# Reshaping a nanobody against the nucleoid-associated protein BWY75_02974

The starting design was a 117-residue nanobody with no well-defined position on its target, the bacterial nucleoid-associated protein BWY75_02974. All structures here were modelled, so read every effect on binding as a prediction rather than a measurement.

Target: MQPDFEQIMRSMSKAQEQLMKVQGELSNTVVEGQAGGGAVKITCNGEFSFKSLKIKPEAVDLSDLSMLEDLILAAVNDASRKAKEAGEEKMKSSMSGIPMPPGLF

Starting nanobody: QVQLQESGGGLVQAGGSLRLSCAASGSISSSAIMGWYRQAPGKQRELVAVIRREIAAYADSVKGRFTISRDNAKNTVYLQMDSLRPEDTAVYYCNAIEFRPIPGFYWGQGTQVTVSS

Computed backbone of the complex, before any changes:
Amino acid sequence: MQPDFEQIMRSMSKAQEQLMKVQGELSNTVVEGQAGGGAVKITCNGEFSFKSLKIKPEAVDLSDLSMLEDLILAAVNDASRKAKEAGEEKMKSSMSGIPMPPGLF
Amino acid sequence: QVQLQESGGGLVQAGGSLRLSCAASGSISSSAIMGWYRQAPGKQRELVAVIRREIAAYADSVKGRFTISRDNAKNTVYLQMDSLRPEDTAVYYCNAIEFRPIPGFYWGQGTQVTVSS
Repeated sequence: MQPDFEQIMRSMSKAQEQLMKVQGELSNTVVEGQAGGGAVKITCNGEFSFKSLKIKPEAVDLSDLSMLEDLILAAVNDASRKAKEAGEEKMKSSMSGIPMPPGLF
Repeated sequence: QVQLQESGGGLVQAGGSLRLSCAASGSISSSAIMGWYRQAPGKQRELVAVIRREIAAYADSVKGRFTISRDNAKNTVYLQMDSLRPEDTAVYYCNAIEFRPIPGFYWGQGTQVTVSS
């Protein structure tokens, strides 16, 4: 009736090992988001820790900051998307060999 | 991100019952794997019970005495422990595994269960 508990134990132990490795790798993986053809560039790592923001002076119009604000939001969203994609790729490659318990999935 | 907090531990006489609770703060999927581990002094931490959705599994040492359950609305997992024995004495830890969208493996701080003879 219940799933094979010993197989579940082994799978969870292996998953823990791989998740710890992936989390370490994600901390060290840096991606760059940008907007406006590079007018705004922002970096973050795979844990969504933002590291730098660079703005080209020609992207700044002090009489209308809404354009700059839009570019910053777009760059943040682009960096976030890239970080999420990098994390999913690393998880896919790191977890591919770990058997998941059939009864729990 | 996700923090797990156990409660419900304490001192109980052999044959008694306790109900452990593990509340998750933050967003955790209803399809995450939730579990209870325990660690007695001088021993390795061992898996006691695990649940995903409505499917549960138990270590032989607790089968028939312990029941794991989950309330997704309260974001809480429970361990009902009946017919307690002194060998059930341990620190009990709640655990969660998330695979998507961002993988995570989370532990609670532990709650002490002491069963006196």

Residues are numbered sequentially along each chain, not by an antibody scheme. Each round applied replacements to the best design so far, the incumbent.

## CDR2 and CDR3

Round 1 made R52Q, I55P and A57G in CDR2, where no contacts could yet be assigned. The predicted call was reduced binding. The variant found no clear pose either. Proline restricts a backbone and glycine loosens it, so the loop's shape may have suffered.

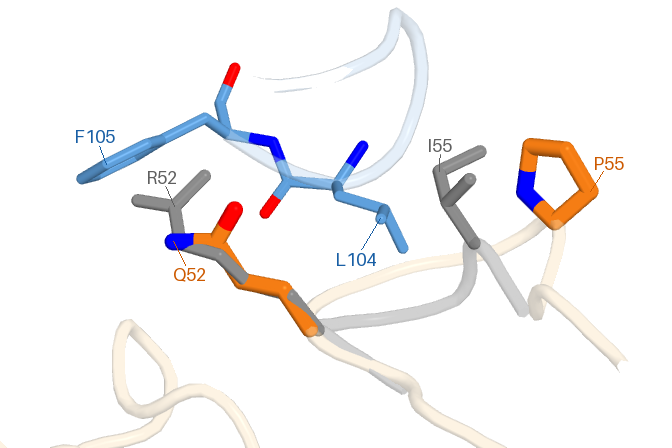
R52Q and I55P near target L104 and F105, with the old binder laid onto the new pose; old side chains are gray, new ones orange and target residues blue. In every panel, a dashed line is a polar contact in that particular model; the discussion ignores those that don't recur across predictions.

Round 2 combined V50I in CDR2 with F99G and P103T in CDR3, again without known contacts. Predicted binding came out weaker than the incumbent's. The pose remained uncertain, though losing both an aromatic ring and a proline plausibly left CDR3 less sticky and less ordered.

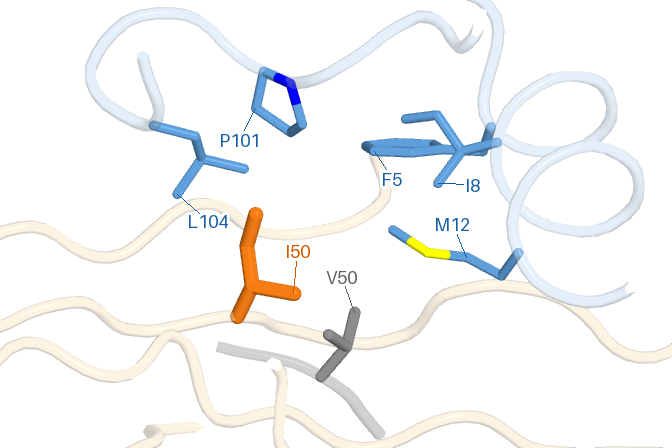
V50I with target F5, I8, M12 and L104.

Round 3 tried V50S and Y58W in CDR2 and I97A in CDR3, none with an established partner. The modelled binder appeared to underperform the incumbent. No dependable pose emerged to explain why, but two of the replacements removed hydrophobic bulk.

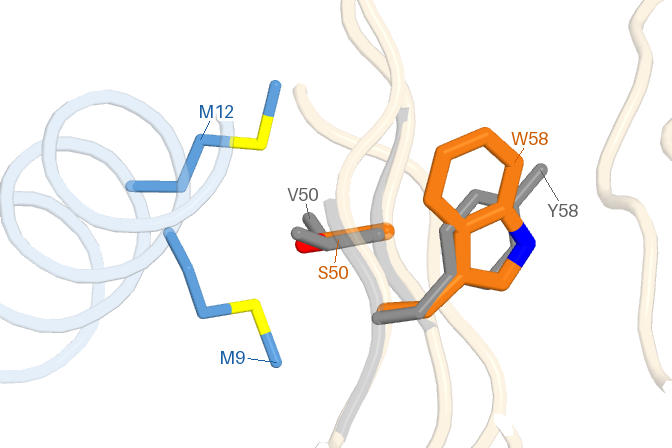
V50S and Y58W near target M9 and M12, with the old binder laid onto the new pose.

Round 4 brought R52N in CDR2 and I97V and F105M in CDR3 to the same unplaced nanobody. Its predicted affinity was seemingly unchanged. It still did not settle on the target, and the starting design stayed.

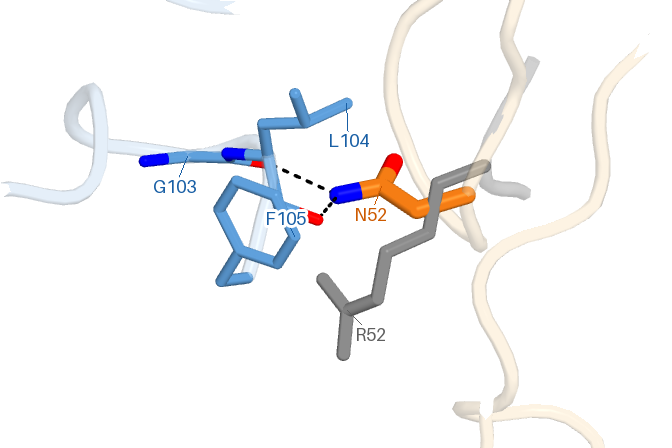
R52N with target G103, L104 and F105.

Round 5 changed three CDR2 residues without assigned contacts: I55N, Y58F and A59G. The result was predicted to be a looser binder than the incumbent. With the pose still unresolved, no contact could account for that.

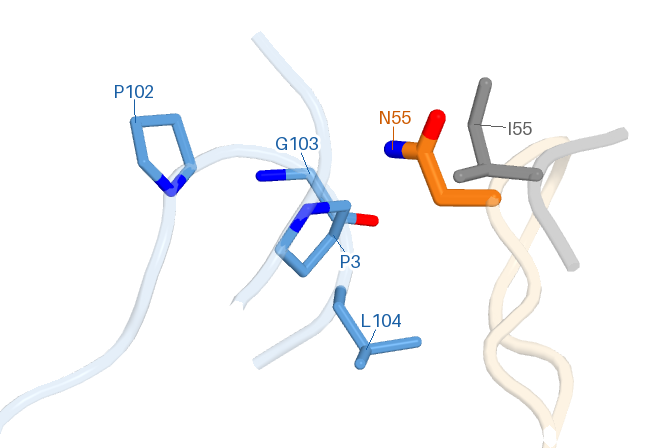
I55N with target P3, P102, G103 and L104.

## CDR3 and the target's helices

Round 6 made one replacement, I97L, at a CDR3 position with no known partner. Predicted recognition of the target improved, and the variant became the incumbent. A defined pose appeared, with L97 against M12 and L19 on a target helix. Leucine branches farther from the backbone than isoleucine or valine and reaches farther than alanine, which probably suited this greasy surface.

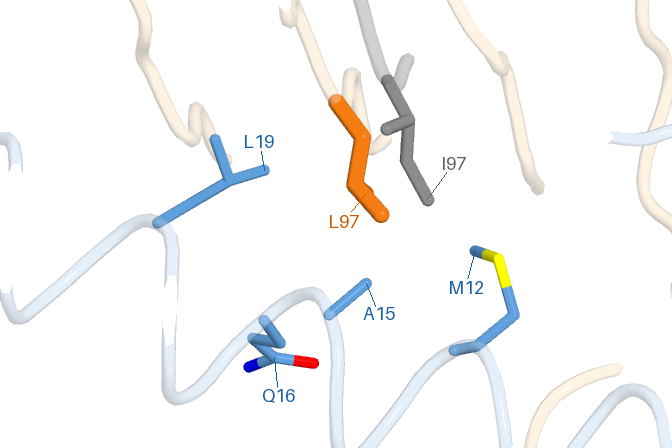
I97L with target M12, A15, Q16 and L19.

Round 7 looked at R100Y, I102Y and F105N in CDR3. R100 had grazed target E88, and I102 had rested on target F48. The binder's F105 had lain against target Q16, L19 and M20, its backbone hydrogen-bonded to Q23. The predicted call was enhanced binding, and all three were kept.

Y100 now lay along target K84, G87, E88 and M91 and hydrogen-bonded to K84's backbone. Y102 kept the F48 contact, N105 retained Q16 and M20, and the binder's Y106 gained a hydrogen bond to Q23. Tyrosine's broad ring and polar tip may suit that mixed helical surface, although no single replacement can take the credit.

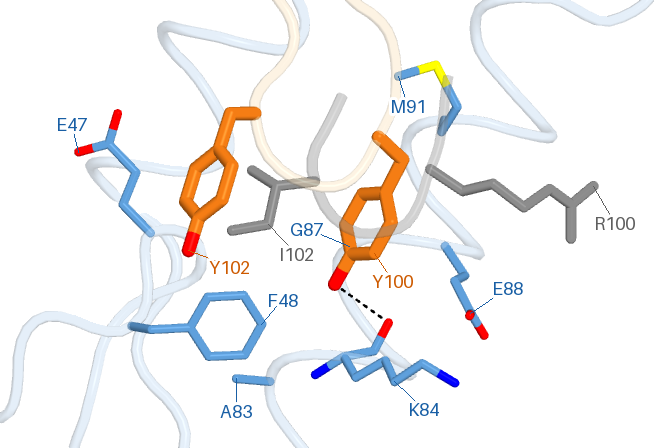
R100Y and I102Y with target F48, K84, G87, E88 and M91.

## The hydrophobic patch and the target's two ends

Round 8 combined R52Y and Y58K in CDR2 with F99L. R52 had leaned on L104 in the target's tail, Y58 had brushed target F5, and F99 had sat among target L19, M91 and M95. Predicted binding came out far weaker than the incumbent's, and the pose dissolved. Swapping a flexible arginine for a rigid ring may have disturbed the tail, but the three effects could not be separated.

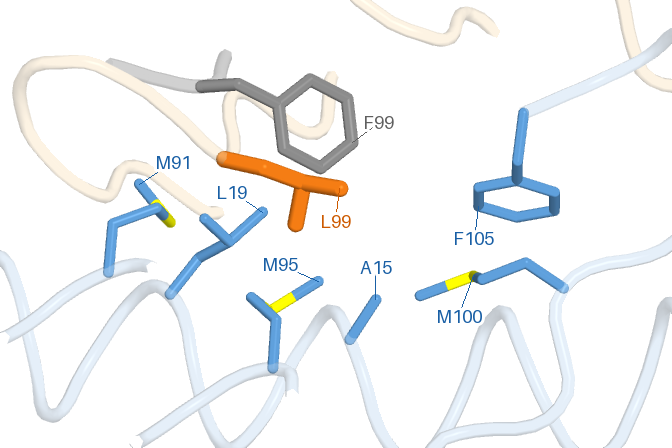
F99L near target A15, L19, M91, M95 and F105, with the variant laid onto the earlier pose.

Round 9 joined F99L to A57H and P101G. F99 had the same partners as before, A57 touched target F5, and the binder's P101 just reached target L26. With these in place, the modelled binder appeared to outbind the incumbent, and replaced it.

H57 spanned target F5, I8 and L104, L99 nestled among target A15, M91, M95 and F105, and G101 skimmed E88. The binder's I33 gained target L104, while Y102 gained L26 and a hydrogen bond to G46's backbone. Some contacts went, including L97 with target L19 and Y100 with K84. Glycine may have let CDR3 reseat itself. Since F99L was tolerated here, round 8's loss more likely involved R52Y or Y58K.

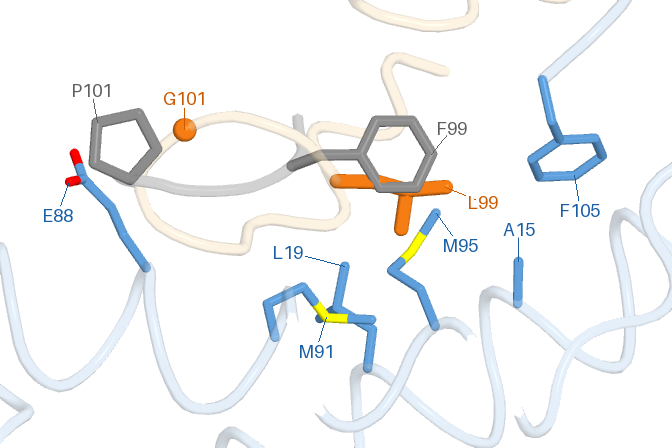
F99L and P101G near target A15, E88, M91, M95 and F105, with the old binder laid onto the new pose.

Round 10 tested P103Y alone, at a proline tucked against target L19, G87 and M91. Predicted affinity was lower than the incumbent's. The tyrosine kept L19 and M91 and reached M95, but Y102 lost both L26 and its G46 hydrogen bond, and I55 left target G103. The compact, rigid proline probably helped position its neighbor.

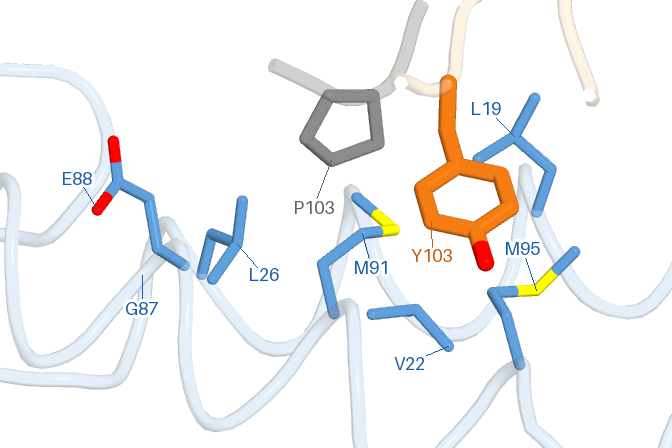
P103Y with target L19, G87, M91 and M95.

Round 11 made I33W in CDR1, Y58E in CDR2 and N95Y in CDR3. I33 had contacted target M12, L104 and F105, whereas Y58 only brushed F5 and N95 only brushed M12 and Q16. The result was predicted to be a far looser binder.

Y95 gained packing on target M12 and a hydrogen bond to Q16, and E58 still skimmed F5. However, W33 and L97 lacked the M12 contact, V50 lost target L104, and R52 lost its hydrogen bond to the backbone of target F105. Two large rings may have crowded an already fitted surface.

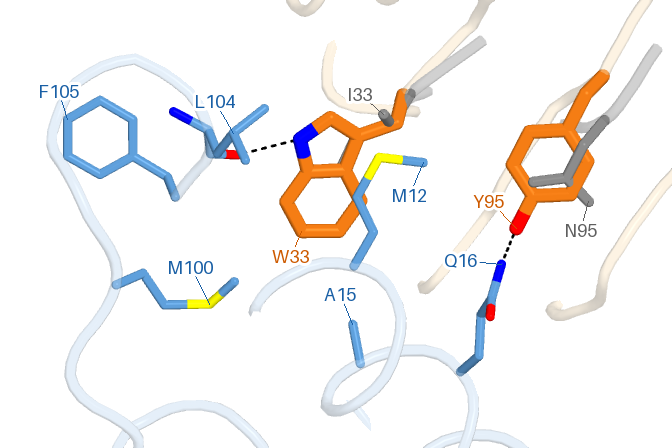
I33W and N95Y with target M12, Q16, L104 and F105.

## The site around target F48

Round 12 combined I33V, A59I and Y102D. I33 had bridged target M12, L104 and F105, and A59 had touched F5. Y102 had packed against target L26, F48, K84 and G87 while hydrogen-bonding to G46's backbone. Predicted recognition was far poorer than the incumbent's.

D102 made no lasting contact, V33 missed L104, and I59 stayed on F5. Although N105 gained target Q16, the binder's V50, L99 and P103 lost L104, A15 and L19, respectively. The missing ring was a likely cause, though it was not isolated here.

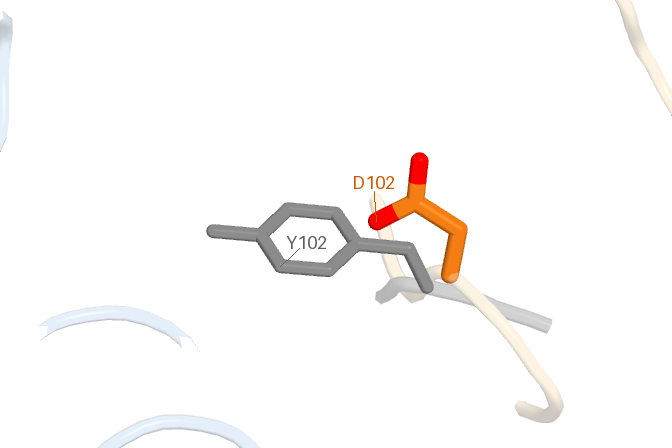
Y102D, with the old binder laid onto the new pose and no target residue near enough to draw.

Round 13 looked at Y102D by itself, removing the same ring from target L26, F48, K84 and G87. The predicted call was sharply reduced binding, with no reliable pose left. This replacement alone could thus explain round 12. A short, charged aspartate presumably could neither fill the site nor tolerate burial beside leucine and phenylalanine.

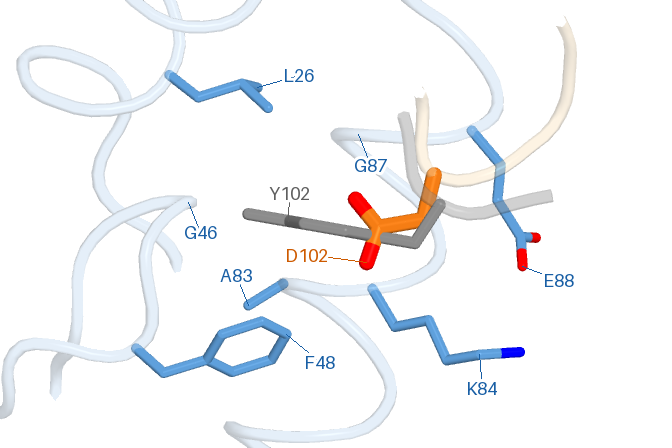
Y102D near target L26, G46, F48, K84 and G87, with the variant laid onto the earlier pose.

## Contacts on the target's N-terminal helix

Round 14 made H57N, where histidine had touched target F5, I8 and L104. Predicted binding came out about equal, so H57 stayed. N57 kept F5 and I8, while both it and I33 lost L104. Those particular contacts with the tail were apparently dispensable.

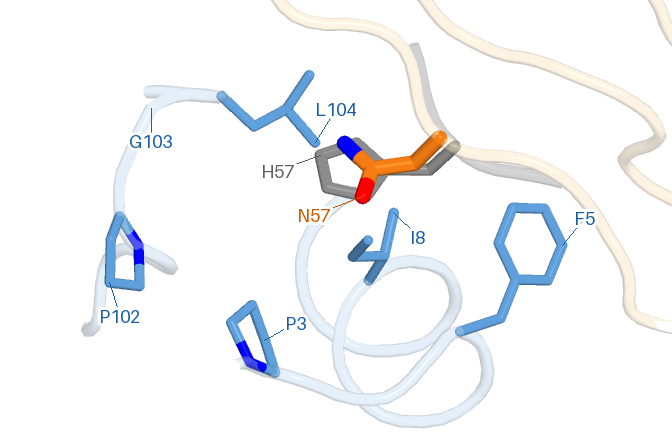
H57N with target F5, I8 and L104.

Round 15 tried N105G, at a binder residue that by now rested on target L19. The modelled binder appeared to fall far short of the incumbent and had no settled pose. That modest contact hardly explains so large a loss. Glycine may have made this end of CDR3 too flexible.

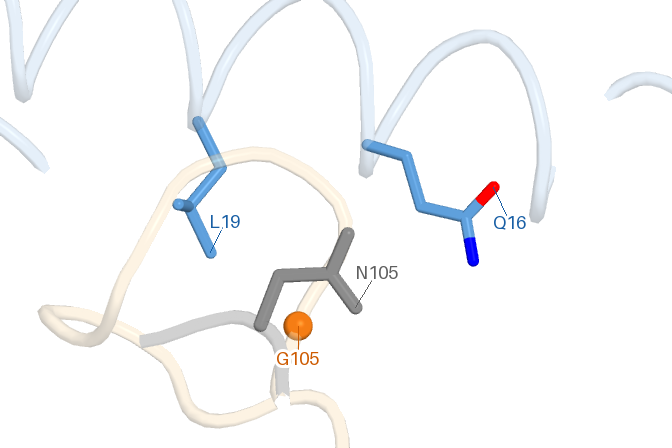
N105G near target Q16 and L19, with the variant laid onto the earlier pose.

Round 16 combined Y100D, Y102G and N105S. Y100 had hydrogen-bonded to the backbone of target F105, Y102 had filled the F48 site, and N105 had touched L19. Predicted affinity was far below the incumbent's, and the pose was lost. Removing Y102's ring again may have sufficed, leaving the other two replacements hard to judge.

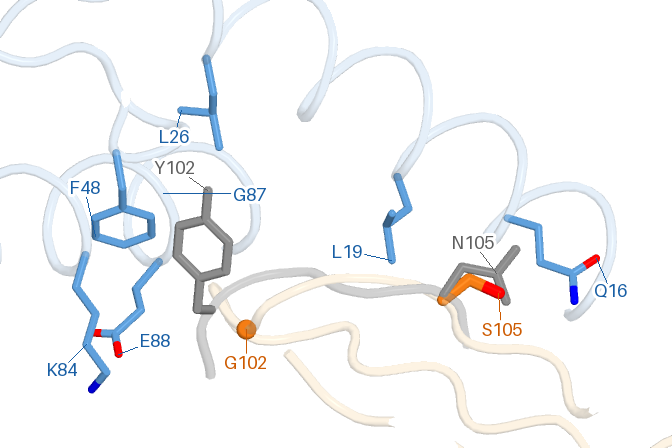
Y102G and N105S near target Q16, L19, L26 and F48, with the variant laid onto the earlier pose.

## What this target wants

The best design was that of round 9, carrying A57H, I97L, F99L, R100Y, P101G, I102Y and F105N. It was predicted to bind far better than the start, with moderate confidence in its interface.

Final nanobody: QVQLQESGGGLVQAGGSLRLSCAASGSISSSAIMGWYRQAPGKQRELVAVIRREIAHYADSVKGRFTISRDNAKNTVYLQMDSLRPEDTAVYYCNALELYGYPGNYWGQGTQVTVSS

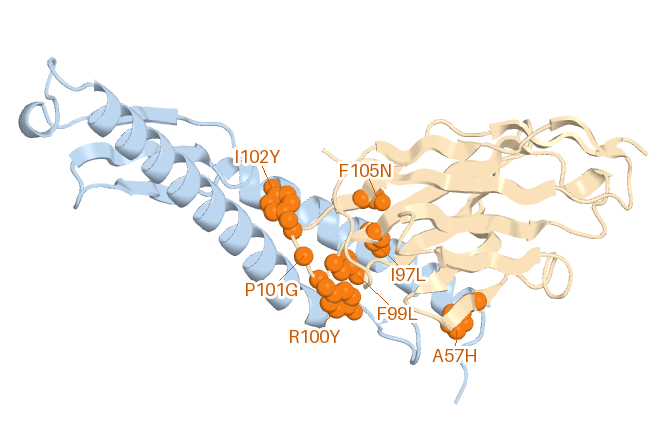
The final complex, with the target pale blue, the binder pale orange and side chains differing from the start as orange spheres.

The predictions favor well-fitted hydrophobic side chains on the target's helices: binder L97 on M12 and Q16, L99 among A15, M91 and M95, and P103 on L19, G87 and M91. They favor tyrosine at binder position 102, packing beside target L26 and F48 and bonding to G46's backbone.

In the model, binder I33, V50 and I55 hold the target's tail, while R52 and Y100 hydrogen-bond to its backbone. Binder L47, H57 and A59 cover target F5, and framework Y37 bonds to Q16. Position 57 accepted histidine or asparagine.

The predictions argue against aspartate at 102, glycine at 105 and tyrosine at 103. Less certainly, because the replacements came in groups, they also disfavor large rings at 33, 52 and 95.